Mutating a minibinder against endolysin

The target is an endolysin, with the sequence: MAINEQNRKAFLDTLAWSEIGKALLALSDDGYNVICGSTPWKPILFTSYADHPRRLIALNPTLSSTAAGRYQLLARYFDAYKKLLNLPDFSPASQDAIALQQIKERGALADIDAGRFDIAVGKVRNIWASLPGAGYGQRENKLEILRAQFAAAGGMLA

The starting minibinder, our first reference, is: QEFIDFRDFSKSELLNFARSASKGEFIEIPGSQVRAFIDALEAKGLSKEEISEIIERMMKAVS

All structures and binding outcomes here are computed predictions, not measurements.

The first mutant combines D5M and F17Y. The binder's loop residue Asp5 touches target Tyr136 and hydrogen-bonds to the Gly137 backbone, while Phe17, in its first helix, rests on target Leu59, Asn60 and Leu63. One would expect this mutant to bind much more weakly than the reference. No reliable pose emerges; the cause could be a lost hydrogen bond or a hydroxyl forced among leucines.

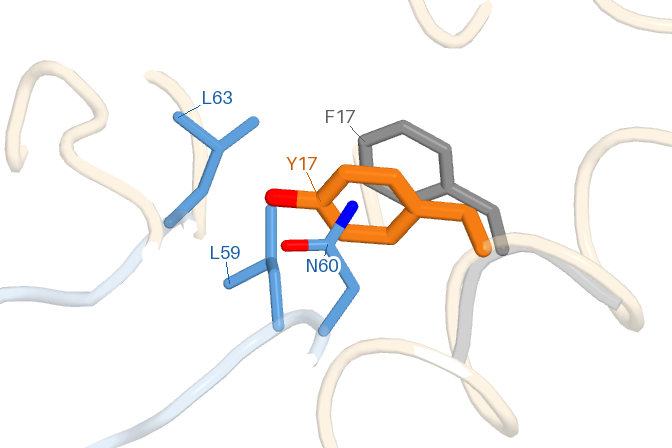
F17Y overlaid on the reference pose, with the old side chain gray, the new one orange, and target Leu59, Asn60 and Leu63 blue. Dashes in these pictures mark polar contacts in a single prediction; the description keeps to bonds found in a majority of the models.

Next come E2T, S32E and M59Y. Binder Glu2 has no steady partner, Ser32 grazes target Glu19 and Ala129, and Met59, in the third helix, lies against target Ile44, Arg55 and Ile57. Against the reference, predicted binding is far weaker. The placement is uncertain, but tyrosine may be too bulky, or the new glutamate may repel Glu19.

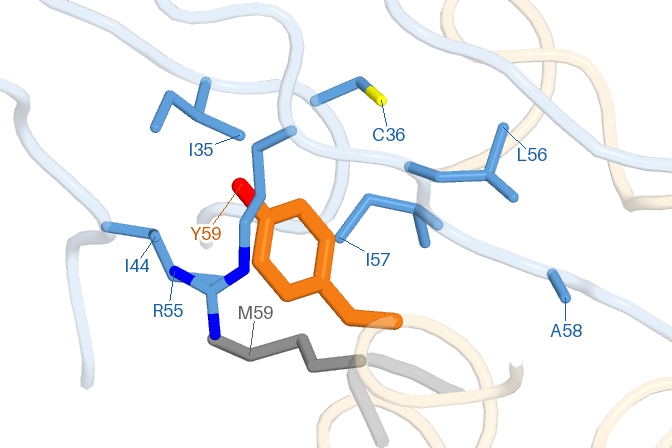
M59Y overlaid on the reference pose, near target Ile44, Arg55 and Ile57.

F26Y and F37I alter two binder rings: Phe26, a loop residue touching target Leu56, Pro61, Thr62 and Ser64, and Phe37, which meets target Leu59 from the second helix. The modelled consequence for complex formation is a loss. There is no dependable structure, though isoleucine may cover Leu59 less well.

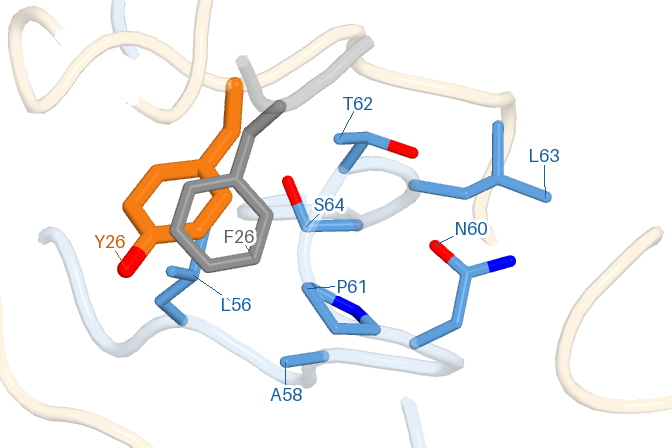
F26Y beside target Leu56, Pro61, Thr62 and Ser64.

I4V, I27V and I29V each remove one carbon. Binder Ile4 only skims the target, whereas Ile27 and Ile29 pair their strand backbone with the target's and contact its Leu63. Binding is expected to weaken. No clear pose results, perhaps because the shorter side chains together bury less hydrophobic surface.

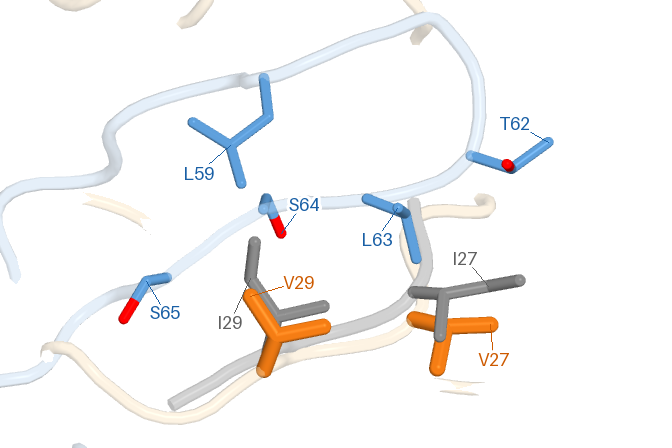
I27V and I29V along target Leu59 and Thr62 to Ser65.

F26S and I38S put serines at binder Phe26, beside target Pro61, and Ile38, which sits on target Gly37. Versus the reference, the prediction is much weaker binding. The complex is poorly defined, plausibly because two hydrophobic contacts go at once.

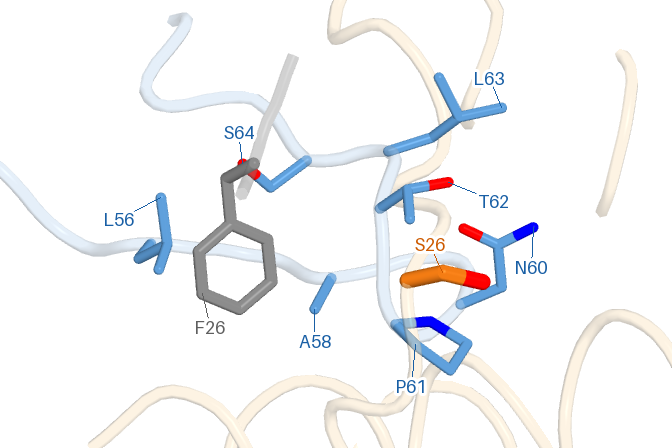
F26S overlaid on the reference pose, near target Leu56, Pro61 and Thr62.

Another mutant joins F26P, E28D and V62G. Binder Phe26 lies against the target's Pro61 loop, strand residue Glu28 hydrogen-bonds to target Thr66 and forms a salt bridge with Arg76, and binder Val62 lacks a steady contact. The predicted result is a gain, making this the reference. Asp28 keeps both interactions, adds backbone hydrogen bonds with those partners and touches target Leu74, while Pro26 and Gly62 make only glancing contact. The shorter acid may draw the strand closer, and proline may stiffen the loop, but their effects are not separated.

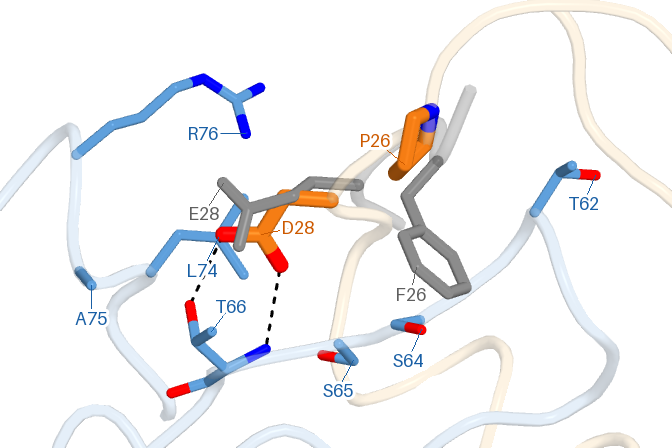
E28D and F26P with target Thr62, Thr66, Leu74 and Arg76.

F6L and I27F change binder Phe6, a loop residue on target Leu59, and Ile27, on target Leu63. One would expect much looser binding than the new reference. With no trustworthy pose, one guess is that a ring at position 27 crowds the paired strands.

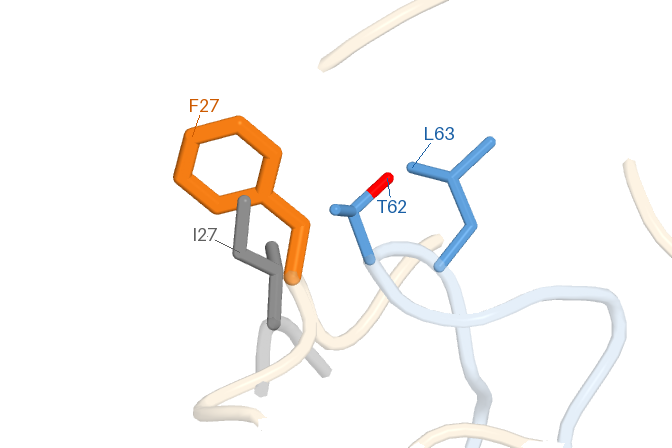
I27F next to target Thr62 and Leu63.

R7H, A18H and I51N follow. Binder Arg7 brushes target Gly137, Ala18 brushes target Leu59 and Asn60, and Ile51 leans on target Trp41 from the third helix. The computed comparison with the reference: far weaker. The binder finds no settled position; polar asparagine may be a poor partner for the tryptophan, though either histidine could also matter.

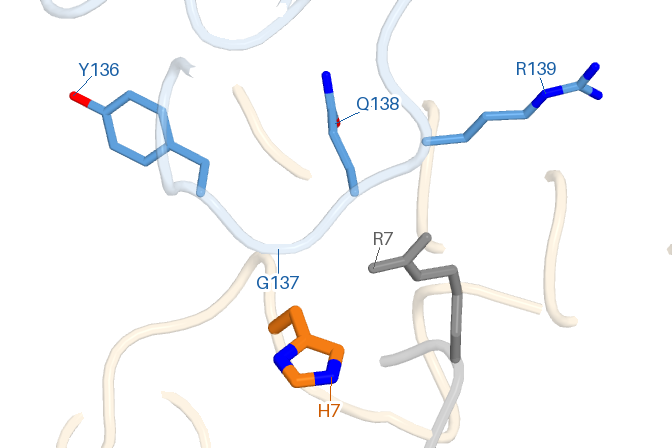
R7H overlaid on the reference pose, near target Tyr136 to Arg139.

D28G and K48L replace binder Asp28, bonded to target Thr66 and Arg76, and Lys48, which rests on target Trp41 and hydrogen-bonds to it through the backbone. The predicted effect on complex formation is a large loss. No convincing pose remains, possibly because glycine both removes the acid and loosens the strand.

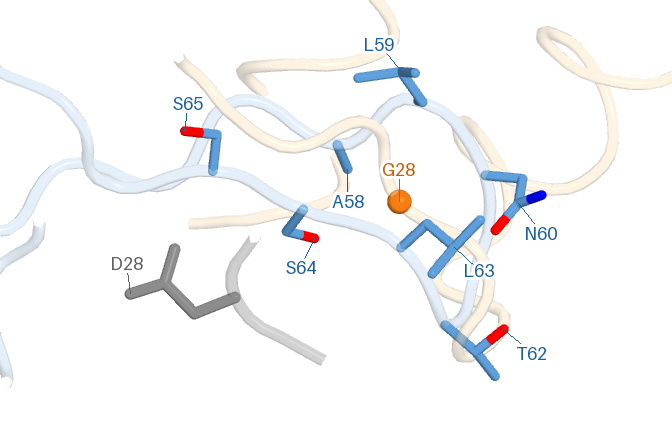
D28G overlaid on the reference pose, near target Leu63, Ser64 and Ser65.

F3L, D28L and K48E revisit those two sites and add binder Phe3, a loop residue on target Tyr136. This mutant is expected to bind more weakly. Leu3 shifts to target Ala129, and Glu48 still touches Trp41 but loses the hydrogen bond. Leu28 touches target Ser64 and Arg76 without any of aspartate's polar bonds, a likely part of the cost.

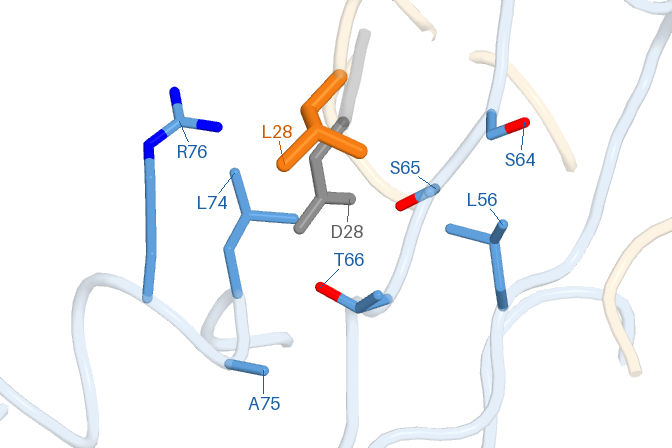
D28L among target Ser64, Thr66, Leu74 and Arg76.

P30E, A36S and K48R come next. Binder Pro30, just past the strand, grazes target Ser65 and Leu74, Ala36 grazes target Gln138, and Lys48 holds target Trp41. Against the reference, predicted binding is far stronger, and all three mutations carry forward. Glu30 stays peripheral, Ser36 has no steady partner and Arg48 keeps lysine's interactions, so the contacts do not explain the gain.

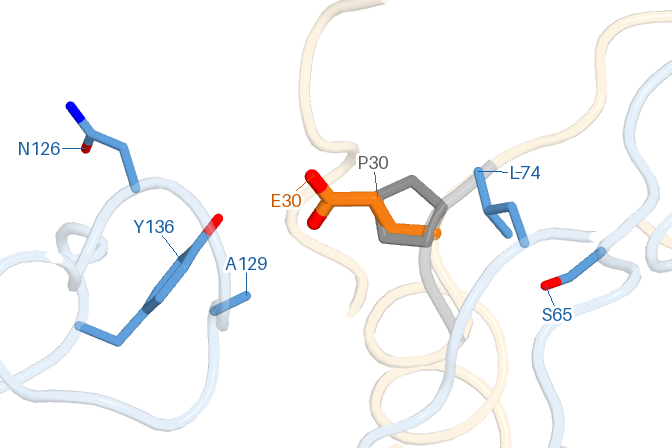
P30E near target Ser65, Leu74 and Ala129.

I27V, D28E and S52D alter the binder strand where it meets target Leu63, Thr66 and Arg76, plus binder Ser52, which hydrogen-bonds to target Trp41. The modelled consequence is a loss. Most contacts survive, but backbone hydrogen bonds from binder position 28 to Arg76 and from Arg48 to Trp41 disappear. The longer acid may seat the strand less snugly.

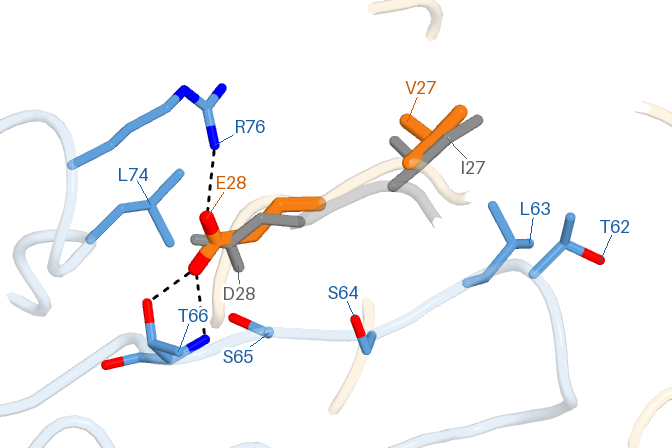
D28E and I27V with target Leu63, Thr66 and Arg76.

S32P and I55A affect lightly engaged helical positions: binder Ser32 near target Ala129, and Ile55 near target Gly37, Thr39 and Ile44. One would expect far weaker binding. The pose is unresolved; proline may distort the start of the second helix, or alanine may leave a cavity.

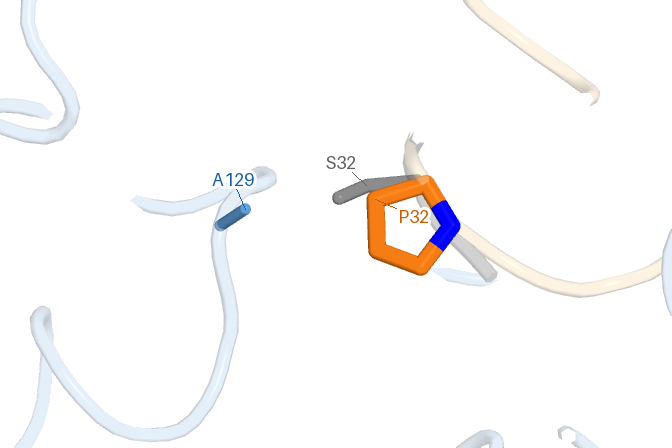
S32P overlaid on the reference pose, beside target Ala129.

F3L, E25T and M59W change binder Phe3 on target Tyr136, Glu25 at the fringe of target Thr62, and Met59 on target Ile44 and Ile57. Versus the reference, computed binding is much weaker. Leu3 again moves to Ala129, Trp59 trades Ile44 for target Ile35 and Arg55, and binder Ile29 loses some packing. The bulky ring may push the binder out of place.

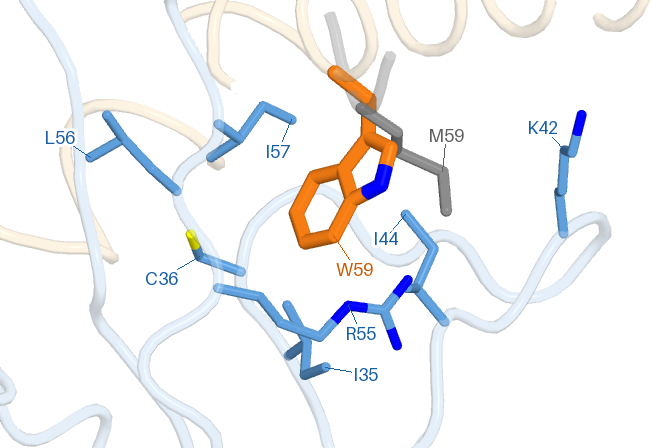
M59W among target Ile35, Ile44, Arg55 and Ile57.

F3Y and A18P modify the binder ring on target Tyr136 and a first-helix alanine that skims target Leu59 to Pro61. The predicted consequence is a gain, and this becomes the reference. Both new residues keep the same partners, while binder Val34 picks up target Cys36 and Ile57. That suggests a subtle reseating, which either mutation could cause.

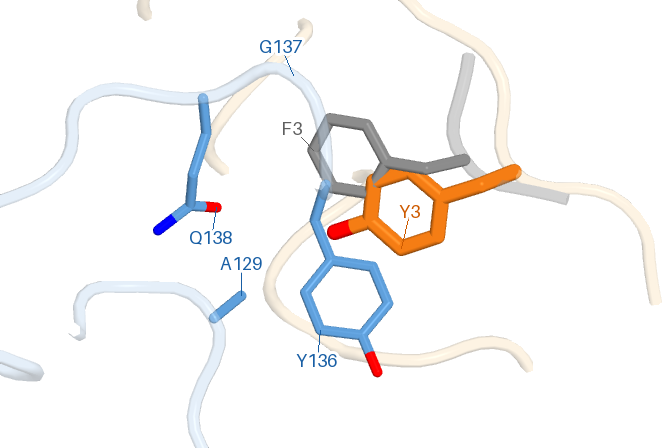
F3Y beside target Ala129, Tyr136 and Gly137.

F6I, R48I and M58S replace binder Phe6 on target Leu59, Arg48 on target Trp41, and Met58, which covers target Ile57 to Leu59 and shares a backbone hydrogen bond with Ala58. Binding is expected to fall sharply. No firm pose is found; serine probably cannot replace methionine's hydrophobic cover, though the isoleucines may contribute.

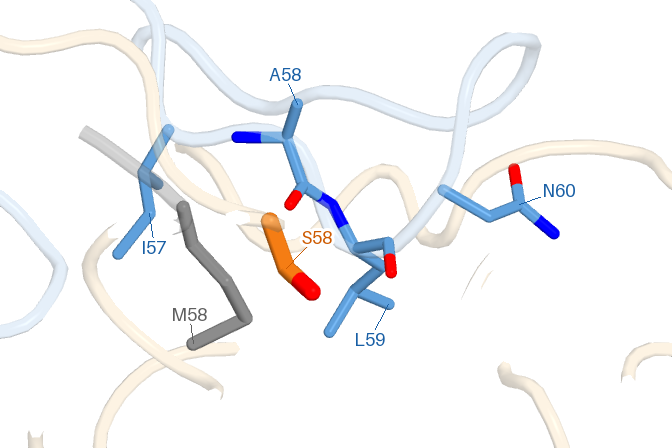
M58S overlaid on the reference pose, near target Ile57, Ala58 and Leu59.

E30F and S32G change binder Glu30, lightly touching target Ser65, Leu74 and Tyr77, and Ser32, skimming target Ala129 and Gln138. The prediction against the reference: weaker. Phe30 settles on target Leu74, Tyr77 and Tyr136, but binder Gly31 loses its hydrogen bond to target Ser65. The extra packing may come at the expense of backbone geometry, or glycine may loosen the helix.

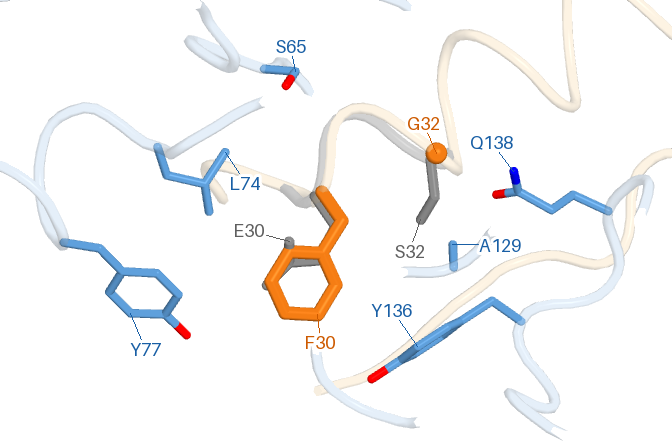
E30F and S32G with target Ser65, Leu74, Tyr77 and Tyr136.

Y3L and R48Q swap the binder residues resting on target Tyr136 and Trp41. The modelled effect on complex formation is essentially none, so the reference stays. Leu3 and Gln48 preserve the contacts, suggesting that neither the ring nor the charge is essential in this setting.

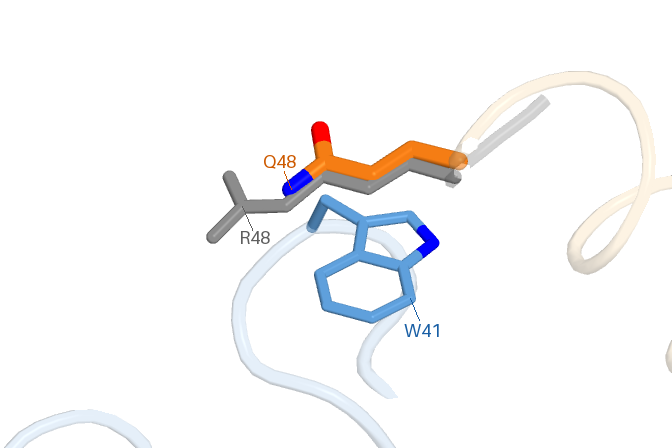
R48Q against target Trp41.

The best design overall carries F3Y, A18P, F26P, E28D, P30E, A36S, K48R and V62G. It has a confidently modelled interface and is predicted to bind far better than the start.

Its sequence is: QEYIDFRDFSKSELLNFPRSASKGEPIDIEGSQVRSFIDALEAKGLSREEISEIIERMMKAGS

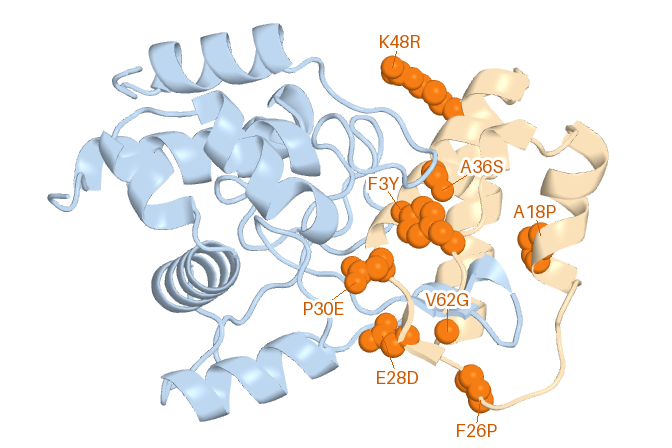
The final complex, with the target pale blue, the binder pale orange and the mutated side chains as orange spheres.

The predictions favor a binder strand paired with target Thr62 to Ser65, with isoleucines at 27 and 29 and aspartate at 28 engaging target Thr66 and Arg76. They favor hydrophobic cover for target Leu59, supplied by binder Phe6, Phe17, Val34, Phe37 and Met58, and a flexible Met59 against target Ile44 and Ile57. Target Trp41 is best served by binder Ile51, Ser52 and arginine or glutamine at 48, while target Tyr136 accepts tyrosine or, in the final setting, leucine at binder position 3.

Because the mutations come in groups, the warnings are inferences. The predictions disfavor aromatic rings at binder positions 27, 30 and 59, replacing Asp28, and small polar residues at 38, 51 or 58.